The target was a DUF4258 domain-containing protein from Gammaproteobacteria.

Target sequence: MLFSSHAKLRMQQRNISIRQVSNILTSRHSQFTESPHLTPSGDWKCNLQGIAAGDCIEVVLVLKRYEYDPSIFVVTVMIK

Starting antibody Fv, with heavy (HC) and light (LC) chains each numbered sequentially: VH: EVQLLESGGDLIQPGGSLRLSCAASGVTLSLNPLSWVRQAPGKGLEWVSIIIGDGYTNYADSVKGRFTISRDNSKNTLYLQMHSLRAEDTAVYYCARLTVLFSMAVWGKGTTVTVSS VL: DIVMTQSPSFLSASVGDRVTITCRASQGIYRALAWYQQKPGKAPKLLIQAASILLSGVPSRFSGSGSGTEFTLTISSLQPEDFATYYCQQYRNFPYTFGQGTKVEIK

Here is the predicted structure of the unmutated complex.
Amino acid sequence: MLFSSHAKLRMQQRNISIRQVSNILTSRHSQFTESPHLTPSGDWKCNLQGIAAGDCIEVVLVLKRYEYDPSIFVVTVMIK
Amino acid sequence: EVQLLESGGDLIQPGGSLRLSCAASGVTLSLNPLSWVRQAPGKGLEWVSIIIGDGYTNYADSVKGRFTISRDNSKNTLYLQMHSLRAEDTAVYYCARLTVLFSMAVWGKGTTVTVSS
Amino acid sequence: DIVMTQSPSFLSASVGDRVTITCRASQGIYRALAWYQQKPGKAPKLLIQAASILLSGVPSRFSGSGSGTEFTLTISSLQPEDFATYYCQQYRNFPYTFGQGTKVEIK
């Protein structure tokens, strides 16, 4: 799981941990707020929202297709 | 809580048509990747079809040209339209909601399709 | 199509045993592999995605490993509720494909 510079800054500013984001991405209870769709580069982009450690967090992410490893690239994080 | 419930399974003759429904609660189906998976009696699991948010669809080779996956967003319902049914289509059909990693995390109870003369 | 082959197809074990199930892909799938548990008359239940990531609520005695073509599911100490059929599934390429299943029964 990789994070953009923007996502790292937002997480630091809002005291959001990597563990909280990981929990949201792996939970069956998390909800898509933007449906997965193909980008021009062939990656899948979506938004996922959930609650982790009391925070309601929305994650904007891309599933990277290069290397054929299911790699999540976190574009940004928002507190709701 | 996310719940999926399939319906529309029936006994039908070869060559017939049938439409399966998957009603959802606790989730907006238009936002979610969704699949149909089937299991013949006493056999393993076979992936049938997928629909992903922007209308992307794909099918197993065994059902291409005969089955169509779709959804009605106003009814929050997923469909599988089946035509030209064969004995080998006899199975329990499950609908499933996919995770962000495209794994099937939420499954319905299944609906039974029997194709027999 | 990517063929998924599980071994063994059938396994007899006792409560408390360490159980290992192997899944082999006919071509490289990186870590795009899921493991499911299914009990008779029930829908499958997702245990593991991305070869090694436990879904929330799955007991920590379940673990997955592997990449490329060779994958394992391990149950470190088998419990009575773990007697079931286990399926691996690749989601690297369409069509998505499952292994034939491994039935774990009480000895």
């Amino acid at each position: 799981m990789l994070f953009s510079s923007h996502a790292k800054l937002r997480m630091q500013q809002r005291n959001i941990s990597i563990r909280q984001v990981s929990n949201i991405l792996t939970s069956r209870h998390s909800q898509f707020t933007e449906s997965p769709h193909l980008t021009p580069s062939g990656d899948w982009k979506c938004n996922l929202q959930g609650i982790a450690a009391g925070d309601c967090i929305e994650v904007v992410l891309v599933l990277k297709r290069y290397e054929y490893d299911p790699s999540i690239f976190v574009v940004t994080v928002m507190i709701k | 809580e996310v719940q999926l419930l399939e319906s529309g399974g029936d006994l039908i003759q070869p060559g017939g048509s049938l439409r399966l429904s998957c009603a959802a609660s606790g989730v907006t189906l238009s936002l979610n990747p969704l699949s149909w998976v089937r299991q013949a009696p006493g056999k393993g699991l076979e992936w049938v079809s997928i629909i992903i948010g922007d209308g992307y669809t794909n099918y197993a080779d065994s059902v291409k040209g005969r089955f169509t996956i779709s959804r009605d967003n106003s009814k929050n319902t997923l469909y599988l339209q089946m035509h030209s049914l064969r004995a080998e289509d006899t199975a329990v059909y499950y609908c499933a909601r996919l995770t962000v990693l495209f794994s099937m995390a939420v499954w319905g109870k299944g609906t039974t399709v029997t194709v027999s003369s | 199509d990517i063929v998924m082959t599980q071994s063994p197809s059938f396994l007899s074990a006792s409560v408390g045993d360490r159980v290992t199930i192997t899944c082999r892909a006919s071509q490289g799938i990186y870590r795009a592999l899921a493991w499911y548990q299914q009990k008779p008359g029930k829908a499958p239940k997702l245990l593991i995605q991305a070869a090694s990531i436990l879904l929330s609520g799955v007991p920590s005695r379940f673990s997955g490993s592997g990449s490329g073509t060779e994958f394992t599911l391990t149950i470190s100490s088998l419990q009575p509720e773990d007697f079931a059929t286990y399926y691996c599934q690749q989601y690297r390429n369409f069509p998505y494909t499952f292994g034939q299943g491994t039935k774990v029964e009480i000895k």

All structures and binding effects described here came from computational prediction, not from laboratory measurement.

## Trial 1

HC V100P with LC Y30S gave a predicted gain over the starting design. In CDR-H3, valine had rested against target F32, L48 and L61; proline kept these contacts and added C46. Its compact, rigid ring plausibly suited this hydrophobic patch. In CDR-L1, serine gave up tyrosine's packing against target E67, Y68 and D69. Neither edit could be credited alone, and both entered the baseline.

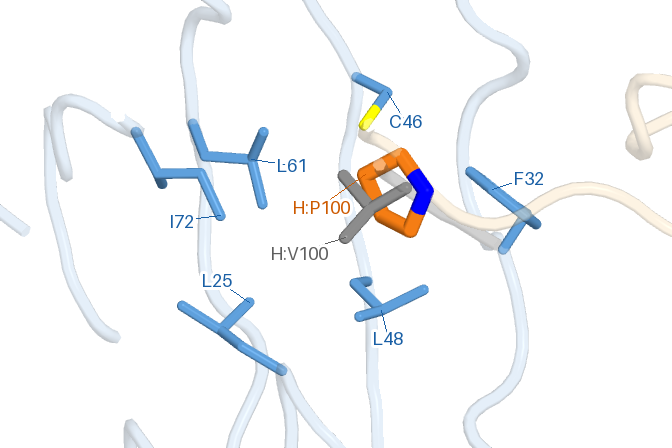
HC V100P (old side chain gray, new orange) is shown with target residues in blue, including F32, C46, L48 and L61. The close-ups each come from a single predicted structure, whose polar contacts are dashed; the discussion ignores those that don't recur across predictions.

## Trial 2

The predicted effect of HC G53N and LC Y91H was positive. Glycine in CDR-H2 had only grazed target S35 and P36, whereas asparagine hydrogen-bonded to the P36 backbone. Exposed loop backbone offers a natural partner for an amide, which may explain the gain. LC position 91 made no steady target contact before or after. Both edits were carried forward.

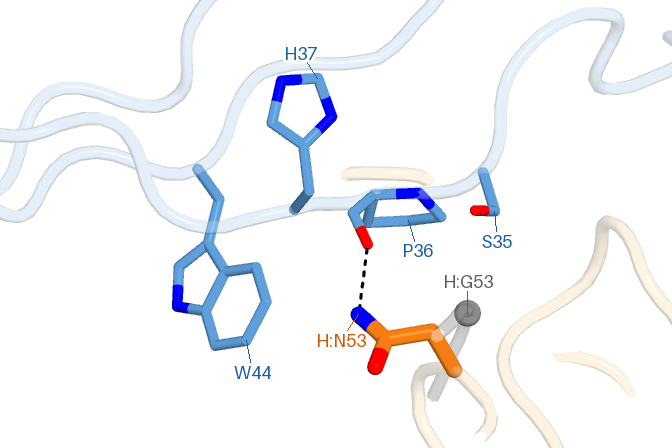
HC G53N is shown near target S35 and P36.

## Trial 3

HC F102I with HC A105N scored far below the baseline. Phenylalanine had spanned target P36, W44 and L63; isoleucine lost P36 and reached R65 instead. Asparagine lost alanine's packing and backbone hydrogen bond with target R28. Either the missing aromatic face or the loosened hold on R28 could have been responsible.

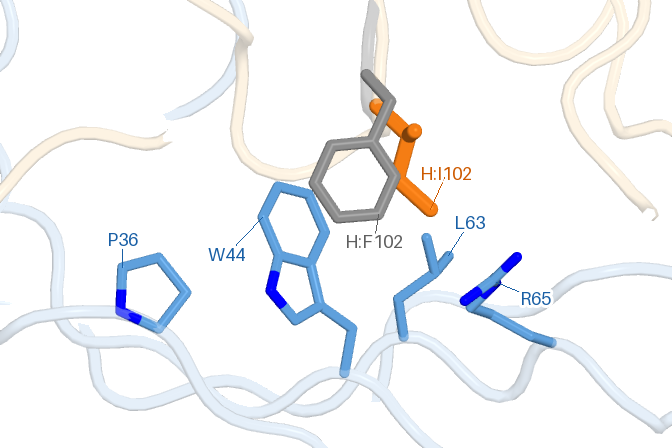
HC F102I is shown with target P36, W44, L63 and R65.

## Trial 4

A large predicted loss followed HC N32I and HC A105D. Isoleucine in CDR-H1 touched target F32, as asparagine had. Aspartate might seem a good partner for target R28, but it formed no salt bridge and lost alanine's backbone hydrogen bond. LC K45, L46 and L55 also lost contact with that arginine, suggesting that its surroundings had been disturbed.

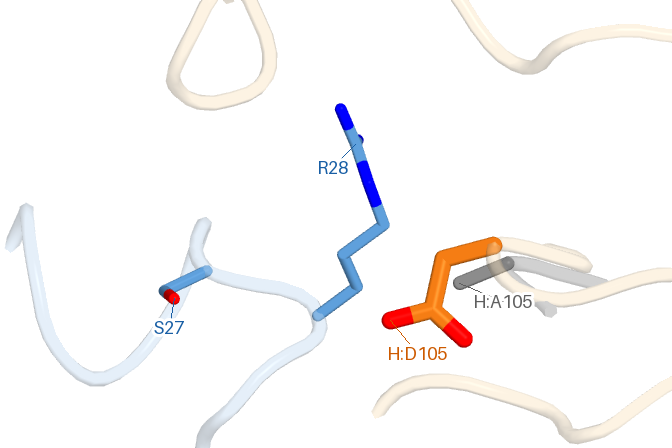
HC A105D is shown beside target S27 and R28.

## Trial 5

HC L31V and LC R31Y were predicted to destabilize the complex. Valine stayed on target F32 while exchanging T33 for E34. In CDR-L1, tyrosine replaced arginine's salt bridge to target D69 with packing against D69 and P70. A neutral ring was probably a poorer partner for the carboxylate.

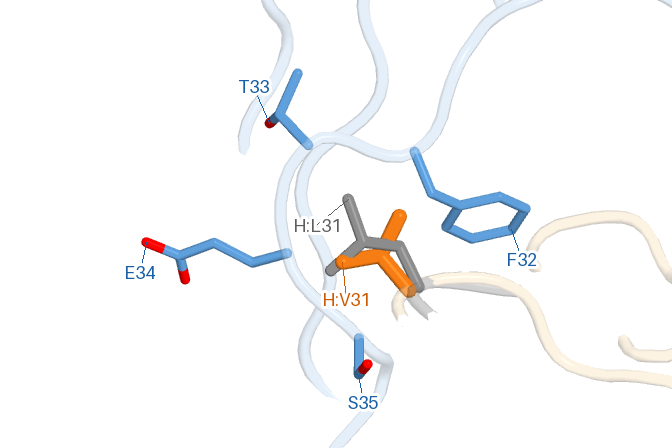
HC L31V is shown with target F32, T33 and E34.

## Trial 6

HC S30Q with HC R97Q scored below the baseline. HC position 30 only brushed target S35 with either side chain. In CDR-H3, arginine had hydrogen-bonded to the backbone of target R28 and S30, while glutamine found no steady contact. The shorter side chain likely could not replace a guanidinium group that donated to several carbonyls.

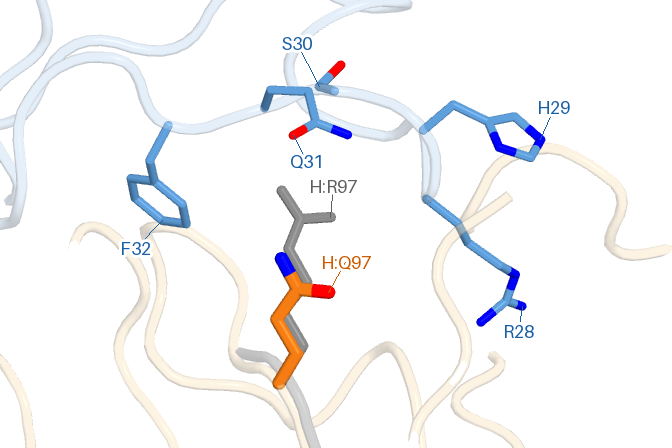
HC R97Q is shown with target residues R28 through F32.

## Trial 7

For HC Y56I and HC P100L, the predicted effect was negative. Isoleucine in CDR-H2 preserved tyrosine's contact with target W44. Leucine reached target L25 and I72 but lost proline's contact with C46, while HC I52 left target P36 and HC F102 left target L63. The longer side chain may have filled its own site at its neighbors' expense.

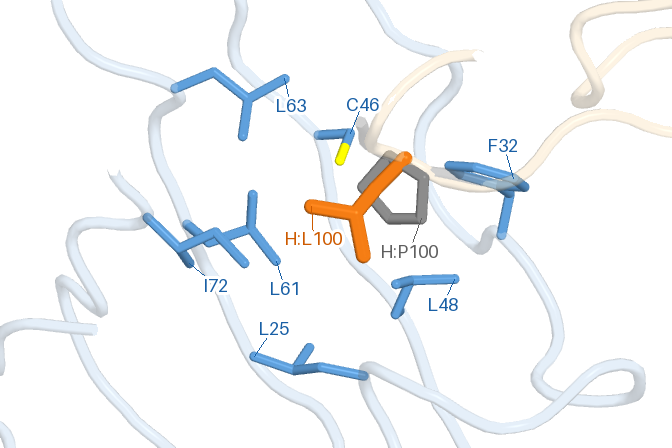
HC P100L is shown among target L25, F32, C46, L48, L61 and I72.

## Trial 8

HC P33I and HC Y56P produced a large predicted loss. The CDR-H1 proline had touched both target F32 and P36; isoleucine retained only P36. The new CDR-H2 proline lost tyrosine's contact with target W44, and HC I52 and F102 both slipped off target P36. Removing one proline and introducing another could have reshaped both loops.

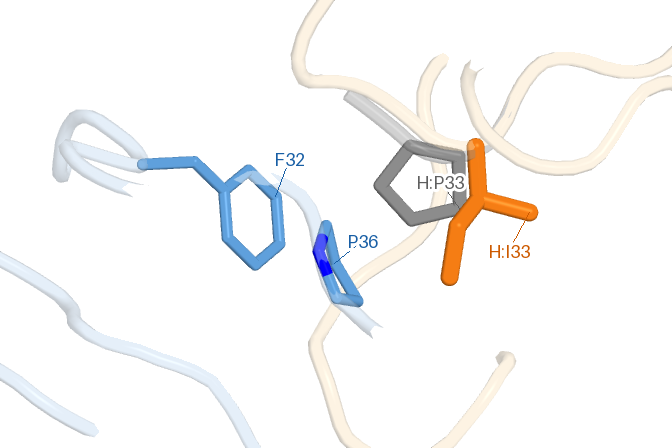
HC P33I is shown with target F32 and P36.

## Trial 9

HC N32K with HC Y56G scored far below the baseline. The original residues had packed against target F32 and W44, respectively. The variant could not be placed reliably on the target, so its contacts offered no explanation. In general, lysine is costly to bury beside a hydrophobic patch, and glycine offers no side chain for packing.

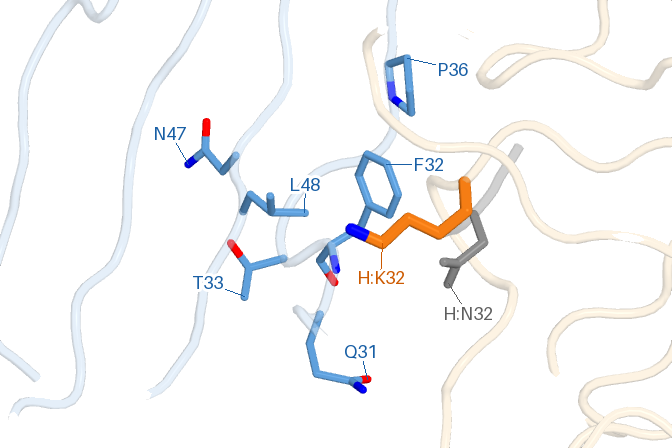
HC N32K, overlaid on the earlier design's pose, is shown near target Q31, F32 and T33.

## Trial 10

HC S30G and HC N32R were predicted to destabilize the complex greatly. Serine had contributed only a glancing contact with target S35, while asparagine lay against target F32. Again, no dependable binding arrangement emerged. Isoleucine, lysine and arginine at HC position 32 had each accompanied a large loss, suggesting a preference for a small polar residue, although none was tested alone.

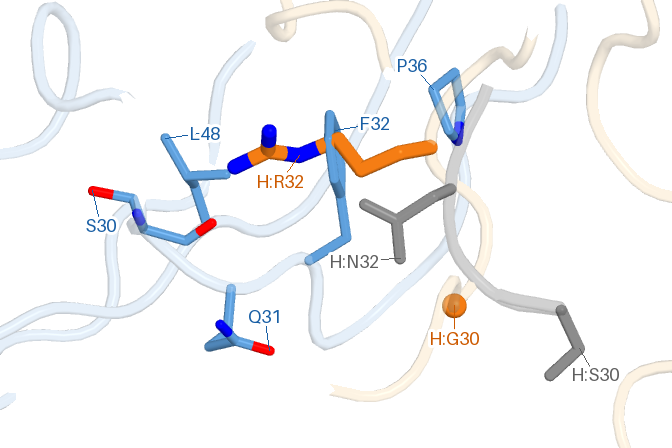
HC N32R and HC S30G, overlaid on the earlier design's pose, are shown near target S30, Q31 and F32.

## Trial 11

The predicted effect of HC N53M and HC L101N was strongly negative. The variant's position on the target was too uncertain to read new contacts. Methionine could not reproduce asparagine's side-chain hydrogen bond to the target P36 backbone, and a polar amide replaced the leucine that had rested on target L63 and I72. Either mismatch could have mattered.

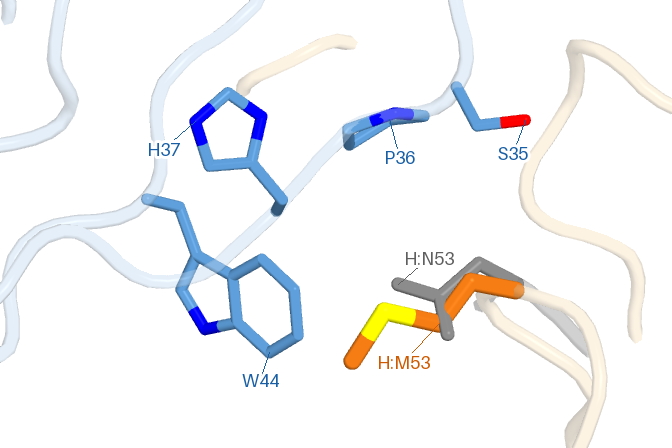
HC N53M is shown near target S35, P36, H37 and W44.

## Trial 12

LC S56T with LC P95L scored above the baseline. In CDR-L2, threonine kept the backbone-to-backbone hydrogen bond with target T26, exchanging serine's other hydrogen bonds for packing against target N23, T26 and S27. LC position 95 had no steady target contact either way, but neighboring LC F94 gained target W44, and HC F102 gained target Y66. Replacing proline may have let CDR-L3 settle differently. Both edits joined the baseline.

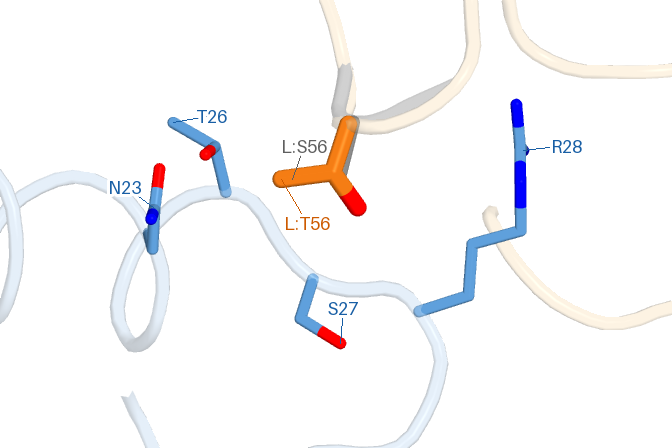
LC S56T is shown with target N23, T26 and S27.

## Trial 13

HC Y56T and HC A105D led to a predicted loss. Threonine gave up what had become a marginal tyrosine contact with target W44. Aspartate packed against target R28 like alanine, again without a salt bridge. Elsewhere, HC E1 and V2 lost target H29, hinting at a shift along that target loop.

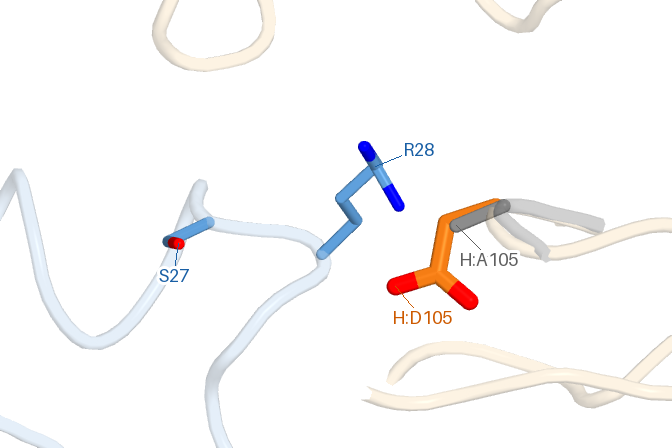
HC A105D is shown next to target S27 and R28.

## Trial 14

HC A105G with LC T56S left the predicted binding about unchanged. Glycine traded alanine's packing on target R28 for a backbone hydrogen bond to it. Serine lost threonine's packing but regained a side-chain hydrogen bond to target T26. Both sites apparently tolerated either small residue, unless opposing effects canceled. The baseline was retained.

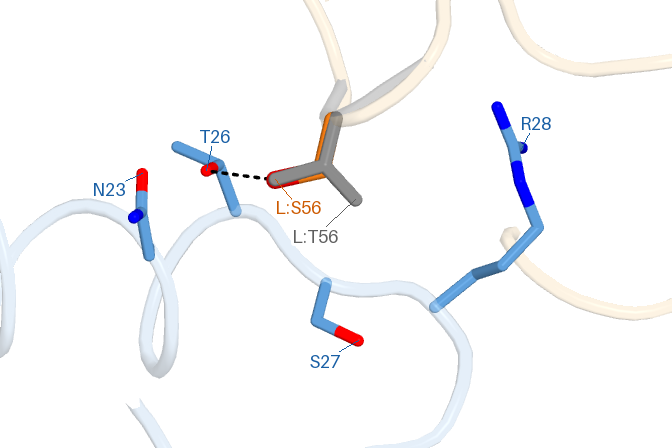
LC T56S is shown with target N23, T26 and S27.

## Trial 15

HC R97Q and LC Q49I had a negative predicted effect. Glutamine only skimmed target S30 and Q31, losing arginine's hydrogen bonds to the target backbone and its packing on F32. Framework position LC 49 made little contact before or after. A second loss with HC R97Q, alongside a different edit, strengthened the case for arginine.

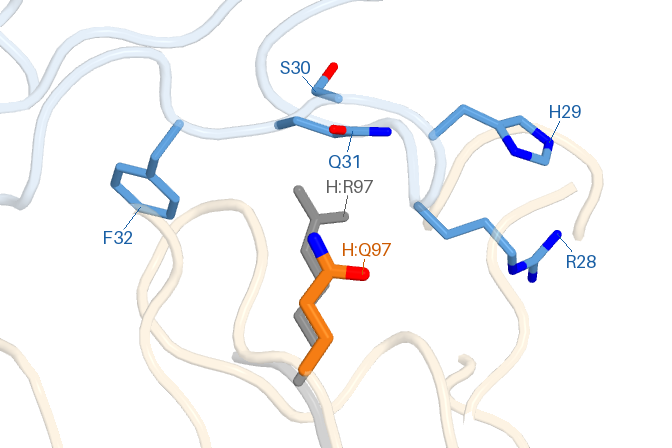
HC R97Q is shown beside target R28, S30, Q31 and F32.

## Trial 16

HC R97F with HC F102S scored far below the baseline. The new phenylalanine preserved packing on target F32, but its ring could not donate arginine's hydrogen bonds. Serine abandoned target P36, W44 and L63 and barely reached Y66. Losing a polar anchor and a broad hydrophobic contact together probably explained the size of the drop.

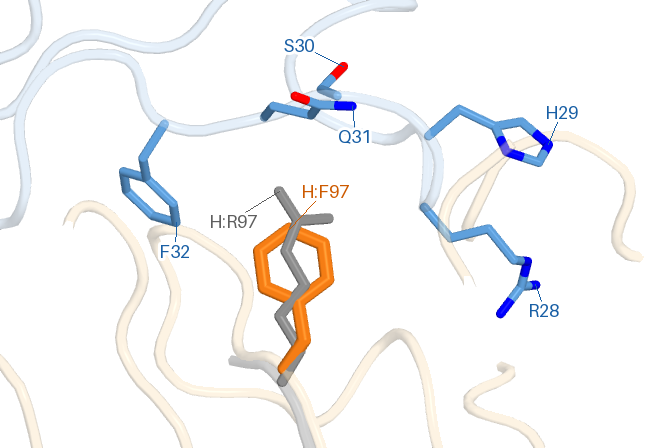
HC R97F is shown with target R28, S30 and F32.

## Trial 17

HC N53Y and HC A105D were predicted to destabilize the complex. Tyrosine packed against target W44 but gave up asparagine's hydrogen bond to the target P36 backbone. Aspartate once more merely rested against target R28, and HC V2 lost target H29. The added aromatic contact apparently did not compensate.

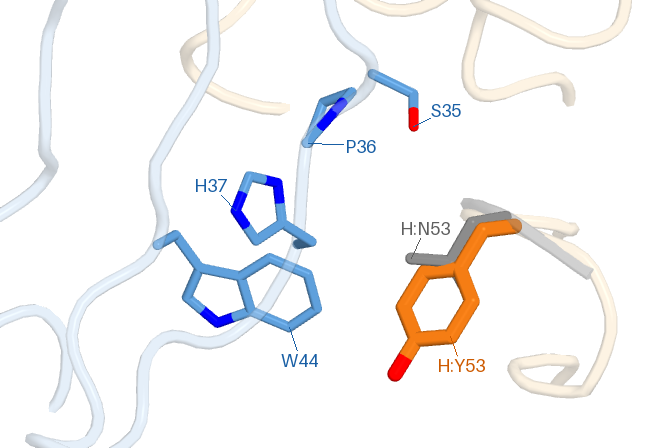
HC N53Y is shown near target P36 and W44.

## The final design

The best design came from trial 12 and carried HC G53N and V100P with LC Y30S, S56T, Y91H and P95L. It scored far above the start, and its interface was predicted with confidence.

Final sequences: VH: EVQLLESGGDLIQPGGSLRLSCAASGVTLSLNPLSWVRQAPGKGLEWVSIIINDGYTNYADSVKGRFTISRDNSKNTLYLQMHSLRAEDTAVYYCARLTPLFSMAVWGKGTTVTVSS VL: DIVMTQSPSFLSASVGDRVTITCRASQGISRALAWYQQKPGKAPKLLIQAASILLTGVPSRFSGSGSGTEFTLTISSLQPEDFATYYCQQHRNFLYTFGQGTKVEIK

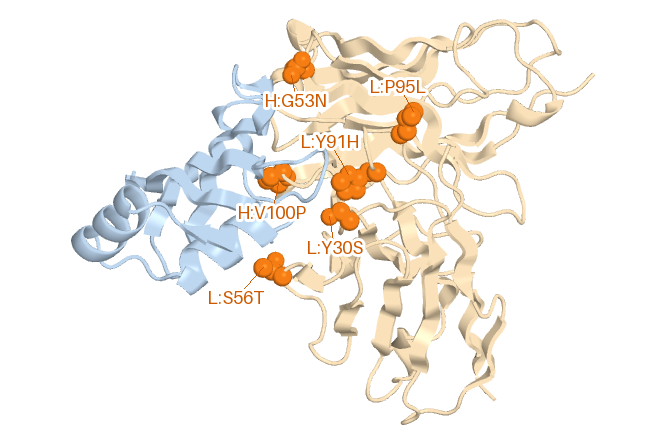
The final complex is shown with the target pale blue, the binder pale orange and side chains that differ from the start as orange spheres.

Because edits came in pairs, individual preferences remained inferences. The predictions favored a hydrophobic CDR-H3 tip: compact HC P100 against target F32, C46, L48 and L61, aliphatic HC L101 against target L63 and I72, and aromatic HC F102 across target P36, W44, L63 and Y66. HC N32 and P33 were best left in place beside target F32.

Around this core, the predictions favored hydrogen-bond donors for exposed target backbone, with HC R97 at R28 and S30 and HC N53 at P36. They also favored positively charged LC R31 opposite target D69, serine or threonine at LC 56 beside target T26, and alanine or glycine at HC 105 beside target R28. The changes to avoid, by these predictions, were long charged residues at HC 32, asparagine or aspartate at HC 105, smaller or polar replacements at HC 101 and 102, and trading the polar anchors at HC 53, HC 97 or LC 31 for hydrophobic bulk.